The binder covers an arginine-rich surface of a winged helix-turn-helix DNA-binding domain protein from an unclassified Caudoviricetes virus. This surface is made of strands, a glycine-rich loop and parts of nearby helices, and the 70-residue minibinder lays two helices across it.

Target sequence: MRKITQTHSARIARVMMKLRNDYPFYELTDLGQKRLNMSVCTGSLGATALLNMVLDDKRNYVEKEYYLRGAGRPGRTIHLKSGMVYLIMRKKLCDGYYVKDDANRLGKELHNTKLLRDAIIWCVQQESIYTKLPEIRND

Starting binder sequence: SMTEEEKKKEIKRLSKQIDKLYDEISEIEKKMEENEKIGDKKLDIILKRALDKTARELDVLDERMDNLKE

Predicted starting complex, target first:
Amino acid sequence: MRKITQTHSARIARVMMKLRNDYPFYELTDLGQKRLNMSVCTGSLGATALLNMVLDDKRNYVEKEYYLRGAGRPGRTIHLKSGMVYLIMRKKLCDGYYVKDDANRLGKELHNTKLLRDAIIWCVQQESIYTKLPEIRND
Amino acid sequence: SMTEEEKKKEIKRLSKQIDKLYDEISEIEKKMEENEKIGDKKLDIILKRALDKTARELDVLDERMDNLKE
């Protein structure tokens, strides 16, 4: 089944690219990835149909509060549900990270952390406060 | 468990690998920007696939870096 193996990988990649583009806040769980892979191996559905099938079961994915994209140099962009985008810049020798408003890259550093996860947490927290999401309802 | 000297050495190695991945992402993004003017759909898929792969590699190294510095 040599044709099927290479074709399977390409079809999976197309679904993953479509997920990244159309549902950037979604990530497949291990179960979701396994189910996608199995559906590709056992059928001939196109990328849109495969994605819709996987997203029809909430066990197949998680919805995050953010997604990351590459910004190359000077860093990475973090995209929030509010529409806000921050730039997370890595210091030399990975000594830490600092955060800027992506719309004002020449501006002031907004935050400074040692760990990337802490920079991400900070960004998410800033936008959760401003978006009036369920976290605010739990006051 | 790793000594502080072993951690510093590994952090330095990871930093070089991470810098290389940043350079690769920047190159891919530049090619994607150029391709927006051309409209080559096959190349667009290839570039997006490469970006996704490189970004996933970077995510792994970033997590390992955080764990070392934790």
């Amino acid at each position: 089944m040599r044709k099927i193996t290479q074709t399977h990988s390409a079809r999976i990649a197309r679904v993953m690219m479509k997920l990244r583009n159309d549902y950037p806040f979604y990530e497949l769980t291990d179960l979701g990835q396994k189910r996608l892979n199995m559906s590709v191996c056992t059928g001939s559905l196109g990328a849109t149909a495969l994605l819709n099938m996987v997203l029809d079961d909430k066990r197949n994915y998680v919805e995050k509060e953010y997604y990351l994209r590459g910004a190359g140099r000077p860093g990475r962009t973090i995209h929030l549900k509010s529409g806000m985008v921050y730039l997370i810049m890595r210091k030399k020798l990975c000594d830490g990270y600092y955060v800027k408003d992506d719309a004002n890259r020449l501006g002031k550093e907004l935050h400074n952390t040692k760990l990337l996860r802490d920079a991400i947490i900070w960004c998410v927290q800033q936008e959760s406060i401003y978006t009036k999401l369920p976290e605010i309802r739990n006051d | 468990s790793m000594t502080e000297e072993e951690k510093k050495k590994e952090i330095k190695r990871l930093s070089k690998q991470i810098d290389k991945l940043y350079d690769e992402i920047s190159e891919i993004e530049k090619k994607m920007e150029e391709n927006e003017k051309i409209g080559d759909k096959k190349l667009d898929i290839i570039l997006k696939r490469a970006l996704d792969k490189t970004a996933r590699e970077l995510d792994v190294l970033d997590e390992r870096m955080d764990n070392l510095k934790e």

All structures and outcomes here come from computation, not from measurements of affinity.

In the starting model, the binder's first helix runs past target Arg90 and the loop from Gly70 to Arg73. Its second helix crosses target Arg76 and ends near Cys94 and the stretch from Lys114 to Arg117. Each design is made from, and compared with, the best design so far.

## Design 1: positions 22 and 62

The first substitutions are Tyr22→Phe and Asp62→Asn. Binder Tyr22 rests against target Arg76 and Arg90, while Asp62 forms a salt bridge with Arg76 and touches Leu116. Computed binding goes down sharply, and the starting design stays in place. No reliable complex emerges. Losing the charge beside Arg76 is a plausible cause, but it cannot be separated from losing the tyrosine hydroxyl.

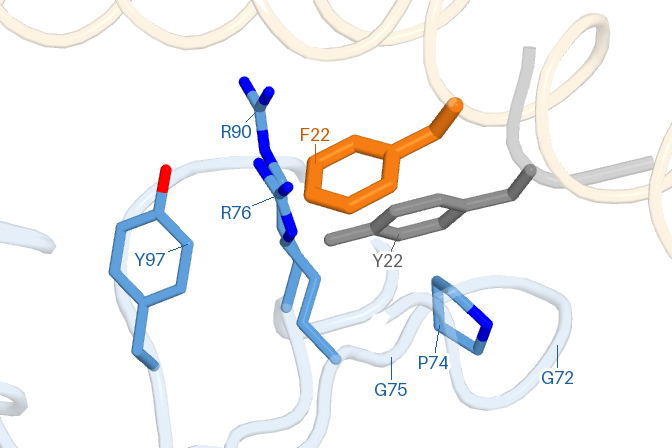
Tyr22→Phe near target Arg76 and Arg90, with the old side chain in gray, the new one in orange and target residues in blue. In every panel, a dashed line is a polar contact in that particular model; the text follows the consensus of the predictions, so the two can differ.

## Design 2: position 55

Ala55→Val enlarges a residue on the binder's second helix that only grazes target Arg76. This design is a better predicted binder and becomes the best design so far. Valine also just brushes Arg76, and binder Lys48 loses its contact with target Met17, so the contacts do not explain the gain.

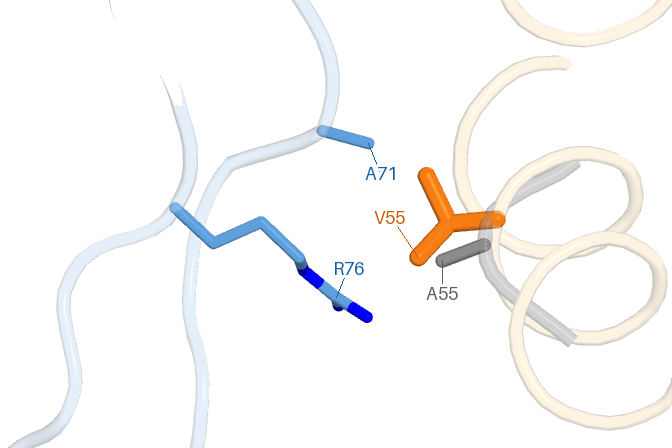
Ala55→Val beside target Ala71 and Arg76.

## Design 3: position 62

Asp62→Ile puts a branched hydrocarbon in place of an acid. In the current model, binder Asp62 lies against target Leu116, without the steady salt bridge seen at the start. The substitution is predicted to be strongly deleterious and is dropped. The binder has no dependable placement. Although isoleucine might suit a leucine neighbor, the nearby Arg76 probably favors a negative charge.

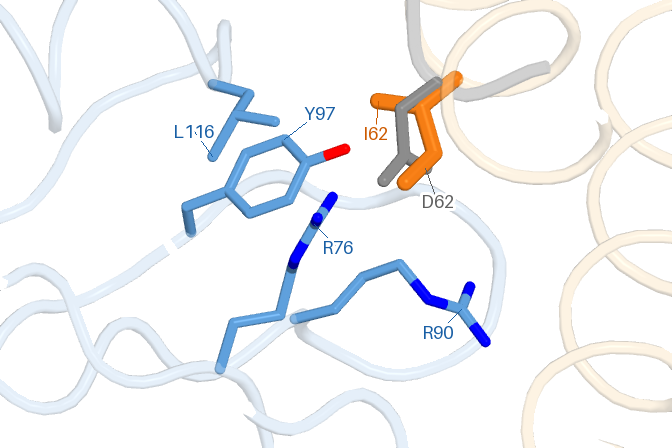
Asp62→Ile among target Arg76, Tyr97 and Leu116.

## Design 4: positions 22 and 67

Tyr22→Leu is paired with Asn67→Asp. Binder Tyr22 now sits against target Gly72, and Asn67 hydrogen-bonds to target Arg117. The pair ranks far lower and is not kept. With no trustworthy complex to inspect, the loss could come from removing the aromatic ring, charging position 67, or both.

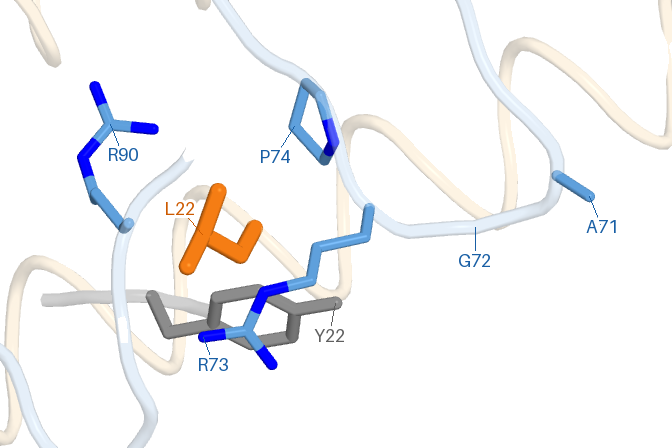
Tyr22→Leu by target Gly72, Arg73 and Arg90.

## Design 5: position 62

Asp62→Ser shortens and neutralizes the binder side chain that touches target Leu116. It is predicted to diminish binding greatly, so Asp62 stays. The docking is again uncertain. Since a small polar residue fails as isoleucine does, the missing carboxylate is a likelier cause than bulk or greasiness.

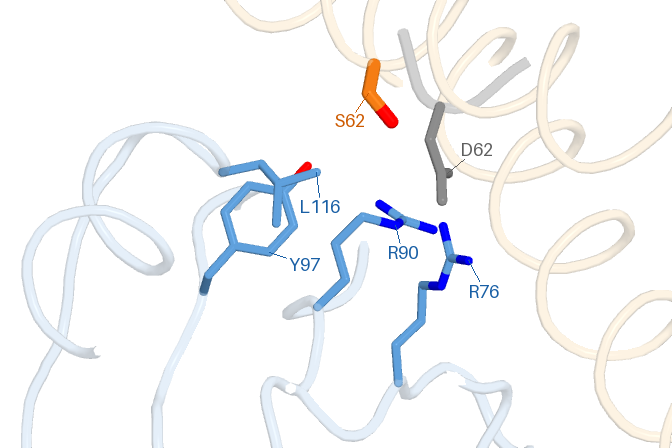
Asp62→Ser with target Arg76, Tyr97 and Leu116.

## Design 6: position 66

Asp66→Glu keeps the charge and adds a methylene group. Binder Asp66 nestles against target Leu115, Leu116 and Arg117, and hydrogen-bonds to the backbone of Leu116 and Arg117. The result is a much poorer predicted binder and is set aside. No bound arrangement is well supported. Backbone groups have little freedom to follow a partner, so this site may require the short reach of aspartate.

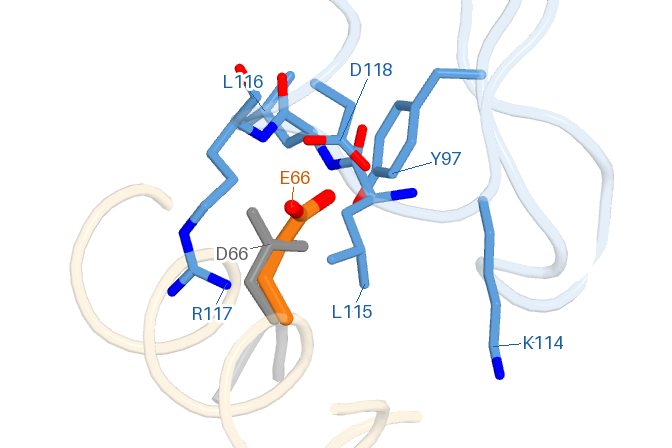
Asp66→Glu overlaid on the earlier design's pose, next to target Leu115, Leu116 and Arg117.

## Design 7: positions 25 and 59

This design combines Ile25→Val with Asp59→Tyr. Binder Ile25 makes only glancing contact with target Gly72, whereas Asp59 forms a salt bridge with Arg76. Computed binding falls steeply, and neither substitution is retained. The model cannot place the binder with confidence. Trading a salt bridge for a bulky neutral ring looks like the larger disturbance, though neither change is tested alone.

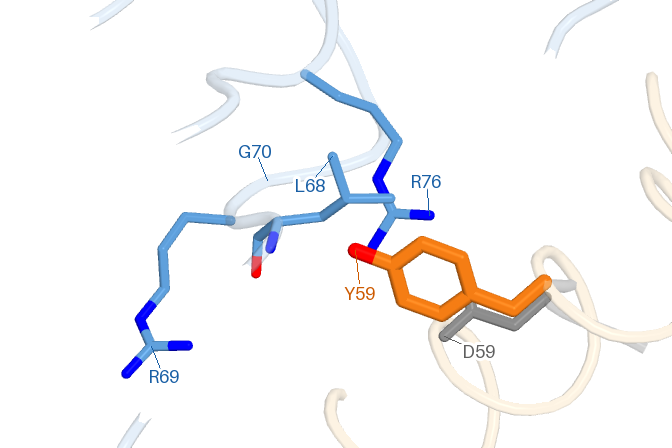
Asp59→Tyr superposed on the earlier design's pose, near target Leu68, Gly70 and Arg76.

## Design 8: position 15

Ser15→Phe introduces a large ring on the binder's first helix, where serine lightly touches target Leu93 and Cys94. The design ranks much lower and is discarded. It yields no convincing complex, perhaps because a gap that accommodates serine is too narrow for phenylalanine.

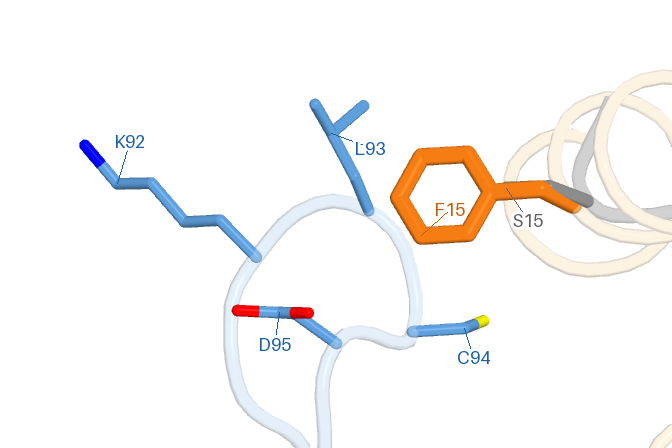
Ser15→Phe placed on the earlier design's pose, beside target Leu93 and Cys94.

## Design 9: position 66

Asp66→Gln gives a longer, neutral amide to the binder position that lies along target Leu115 to Arg117 and bonds to the backbone there. The predicted effect is severely deleterious, and Asp66 remains. The binder's placement is unresolved. Glutamine shares the extra length of glutamate, which points to reach as a common problem, and the lost charge may add to it.

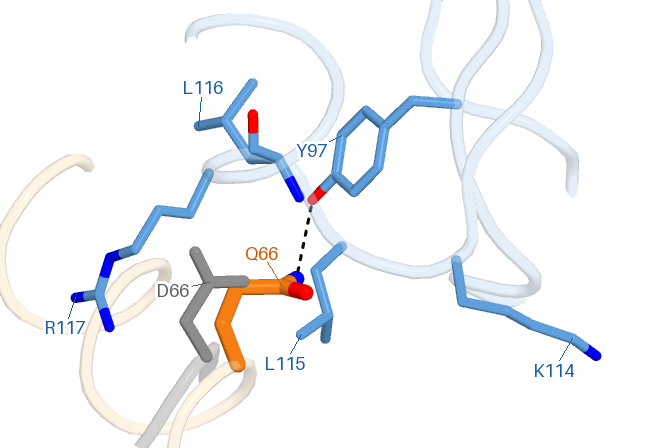
Asp66→Gln alongside target Leu115, Leu116 and Arg117.

## Design 10: position 58

Leu58→Met alters a binder residue that has no consistent target contact in the current model. Computed binding goes down, and leucine is kept. Met58 does reach target Arg76, while binder Tyr22 gains contact with Arg73 and Lys48 with Met17. These additions do not account for the decline, and they show that more contact need not mean a better prediction.

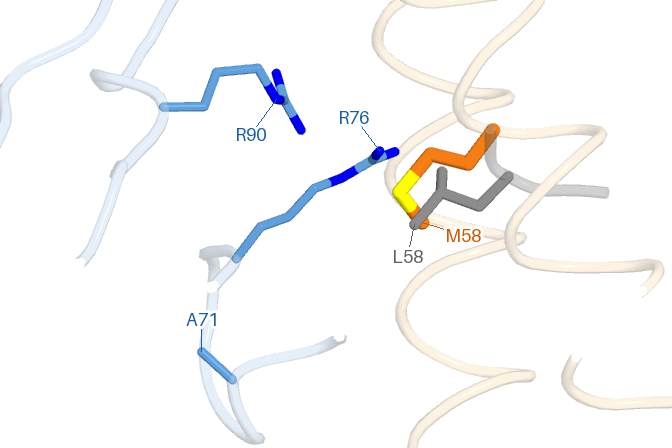
Leu58→Met near target Ala71, Arg76 and Arg90.

## Design 11: positions 55 and 59

Val55→Phe and Asp59→Gln both fall near target Arg76, which binder Val55 skims and Asp59 holds in a salt bridge. Together they are predicted to diminish binding sharply, and both are dropped. No credible complex results. Crowding by the ring and loss of the charge are both possible causes. As in design 7, Asp59 is removed alongside another change, so its importance remains an inference.

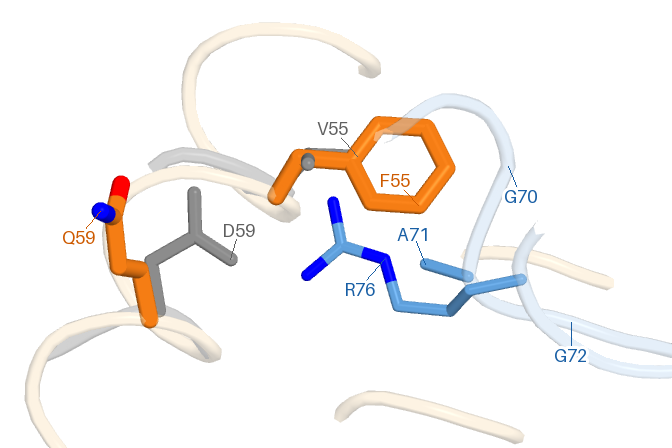
Val55→Phe and Asp59→Gln overlaid on the earlier design's pose, by target Gly70, Ala71 and Arg76.

## Design 12: positions 23 and 65

Asp23→His accompanies Met65→Glu. Binder Asp23 has no persistent target contact at this stage, and Met65 leans on target Cys94. The pair is predicted to boost binding, making this the best design so far, with Val55, His23 and Glu65 carried forward.

Glu65 keeps the Cys94 contact and adds a salt bridge to target Arg90 and a hydrogen bond to Tyr97. Elsewhere, binder Tyr22 settles against Arg90 and Ser26 against Gly72, while His23 finds no steady partner. A long acid suits a site offering both an arginine and a hydroxyl, so Glu65 is the likelier contributor, but no design isolates it.

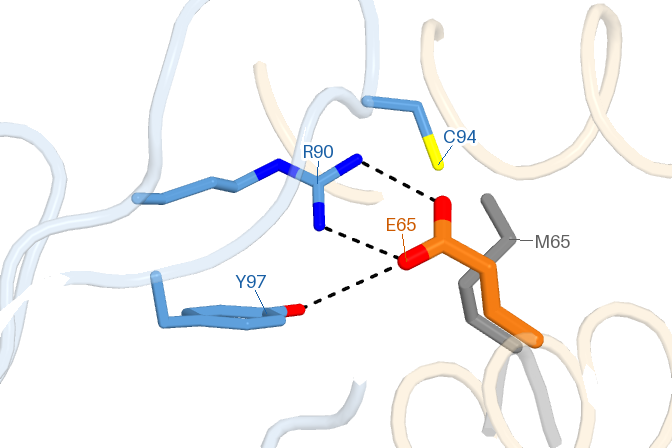
Met65→Glu among target Arg90, Cys94 and Tyr97.

## Design 13: positions 62 and 67

Here Asp62→Glu joins Asn67→Asp. In the updated model, binder Asp62 forms a salt bridge with target Arg76 and touches Leu116, and Asn67 hydrogen-bonds to Arg117. This is a far poorer predicted binder and is not adopted. Its position on the target is uncertain. Asn67→Asp also appears in design 4, which casts suspicion on it without establishing the cause.

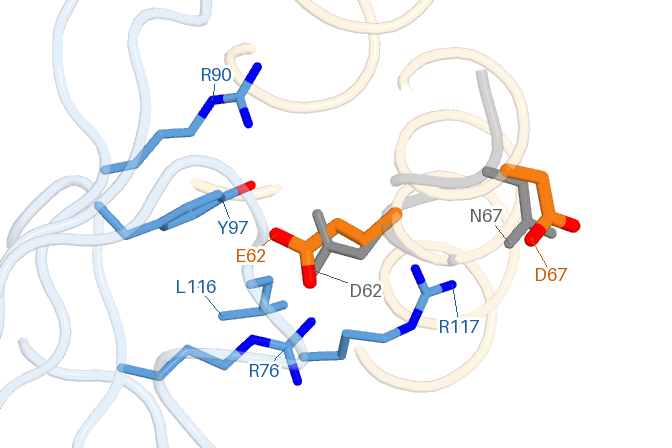
Asp62→Glu and Asn67→Asp superposed on the earlier design's pose, with target Arg76, Leu116 and Arg117.

## Design 14: position 67

Asn67→Asp now comes alone, turning the binder amide that hydrogen-bonds to target Arg117 into an acid of similar size. Computed binding drops heavily, so Asn67 stays. Once more there is no reliable complex, and this substitution could by itself account for designs 4 and 13. An acid beside arginine looks attractive, but binder Asp66 and Glu70 are already close by, and further negative charge may bring repulsion.

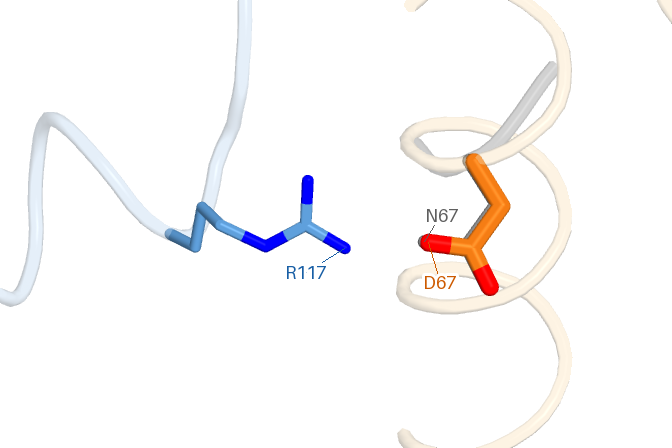
Asn67→Asp laid onto the earlier design's pose, beside target Arg117.

## Design 15: position 66

Asp66→Glu returns, now in the binder carrying His23 and Glu65. Asp66 still fits against target Leu115 to Arg117 and bonds to the backbone of Leu116 and Arg117. The design ranks far lower and is left behind.

This time the contacts can be examined. Glu66 keeps the backbone hydrogen bonds and forms a salt bridge with Arg117, and binder Arg49 gains contact with target Ala10. However, Glu66 no longer packs against Arg117, and binder Lys69 loses its hydrogen bond to the backbone of target Lys114. The longer side chain may displace the end of the helix, consistent with both earlier substitutions here.

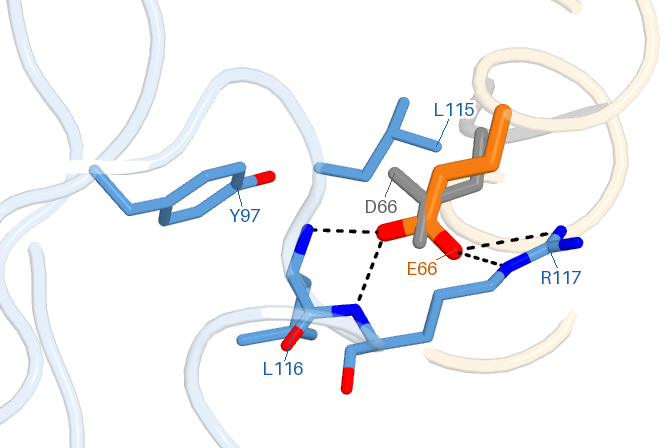
Asp66→Glu against target Leu115, Leu116 and Arg117.

## Design 16: positions 22 and 55

The substitutions are Tyr22→Gln and Val55→Asp. Binder Tyr22 spreads over target Pro74, Gly75, Arg76 and Arg90, and Val55 is at the fringe of Arg76. The combination is predicted to be deleterious and is not carried forward.

Gln22 touches target Arg73 and Pro74 and hydrogen-bonds to the Gly75 backbone, but leaves Arg76 and Arg90. Asp55 forms salt bridges with target Arg20 and Arg76 and bonds to the Gly70 backbone. Binder Ile11 gains contact with Cys94, while Lys69 stops packing against Lys114. The new polar bonds may not repay the lost ring packing and the cost of shedding water, though either substitution could be responsible.

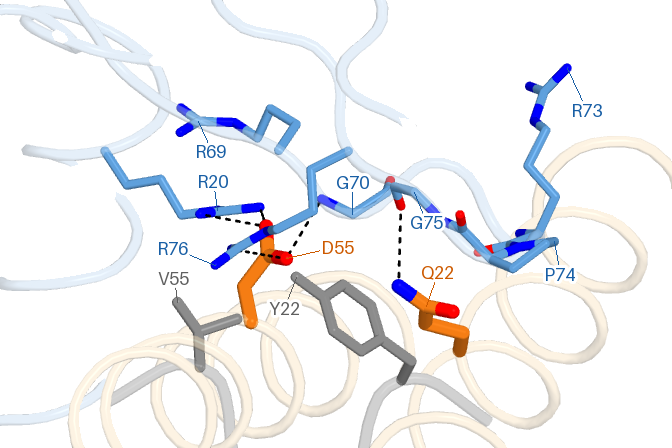
Tyr22→Gln and Val55→Asp near target Arg20, Gly70, Gly75 and Arg76.

## Design 17: position 62

Asp62→Glu, on its own, lengthens the binder acid that pairs with target Arg76 and touches Leu116. It is predicted to be beneficial, and this becomes the best design so far. Glu62 preserves both contacts and hydrogen-bonds to target Tyr97, as binder Glu65 gives up its own bond to that residue. The extra reach probably fits the site better while keeping the charge that isoleucine and serine lack. In design 13, any such benefit was apparently masked by Asn67→Asp.

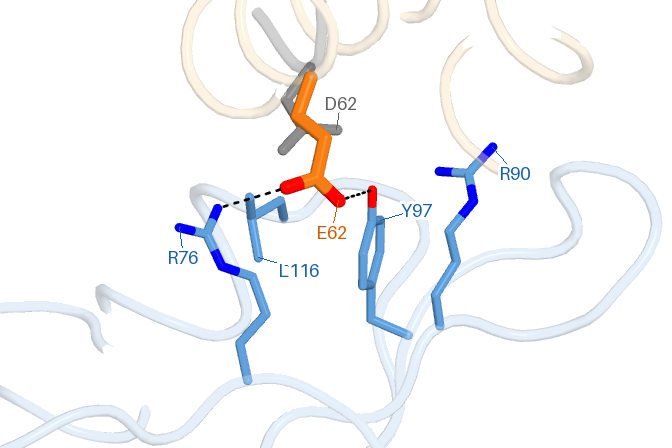
Asp62→Glu among target Arg76, Tyr97 and Leu116.

## Design 18: position 18

Ile18→Gln makes a polar residue of the binder side chain that rests against target Arg90. Computed binding goes down markedly, and isoleucine is retained. Gln18 still touches Arg90 and binder Ile11 reaches Cys94, but Glu62 loses its bond to Tyr97 and Lys69 its packing against Cys94. Isoleucine may brace the hydrocarbon part of the arginine, and perhaps the binder's own helices, in a way that glutamine cannot.

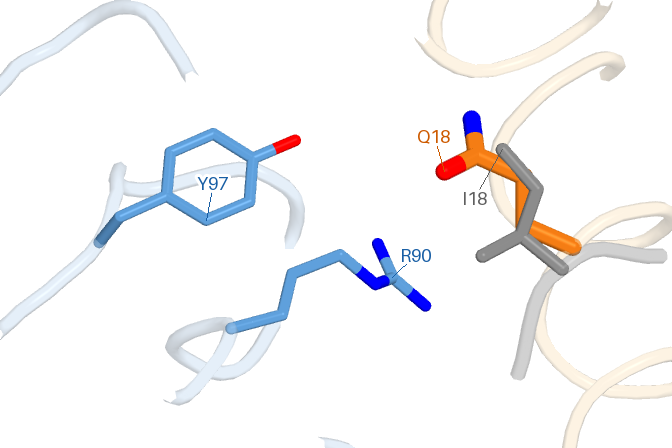
Ile18→Gln beside target Arg90 and Tyr97.

## The resulting binder

Design 17 is the best overall, carrying Asp23→His, Ala55→Val, Asp62→Glu and Met65→Glu. It is a far better predicted binder than the starting design, and its interface is modelled with confidence.

Final binder sequence: SMTEEEKKKEIKRLSKQIDKLYHEISEIEKKMEENEKIGDKKLDIILKRALDKTVRELDVLEEREDNLKE

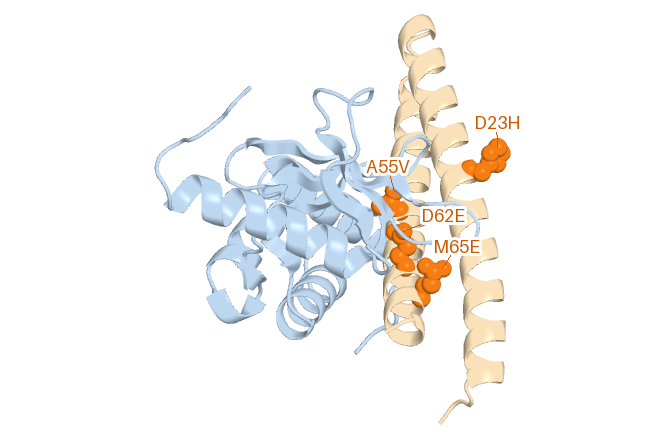
The whole final complex, with the target in pale blue, the binder in pale orange and side chains that differ from the start as orange spheres.

## What the predictions favor

The predictions favor acids placed precisely against the target's arginines. Binder Asp59 and Glu62 pair with Arg76, Asp19 and Glu65 with Arg90, and Glu70 with Arg117. Length matters as well as charge: position 62 does best with glutamate, which also reaches Tyr97, while position 66 needs the shorter aspartate against the backbone of Leu116 and Arg117. Beside it, neutral Asn67 bonds to Arg117, and Lys69 bonds to the backbone of Cys94 and Lys114.

Around these polar contacts, the models favor hydrophobic Ile18 against Arg90, leucine over methionine at 58, valine over alanine at 55, and a small residue at 15. Tyr22, lying on Ala71, Arg76 and Arg90, appears worth keeping, as does Asp59, although both are replaced only in paired substitutions. Asp19, Lys69 and Glu70 are never varied, so their roles rest on the modelled contacts alone.

The changes to avoid are a neutral residue at 62, a longer one at 66, aspartate at 67, a bulky ring at 15 and glutamine at 18. Even on this positively charged surface, an added acid or salt bridge does not guarantee better predicted binding.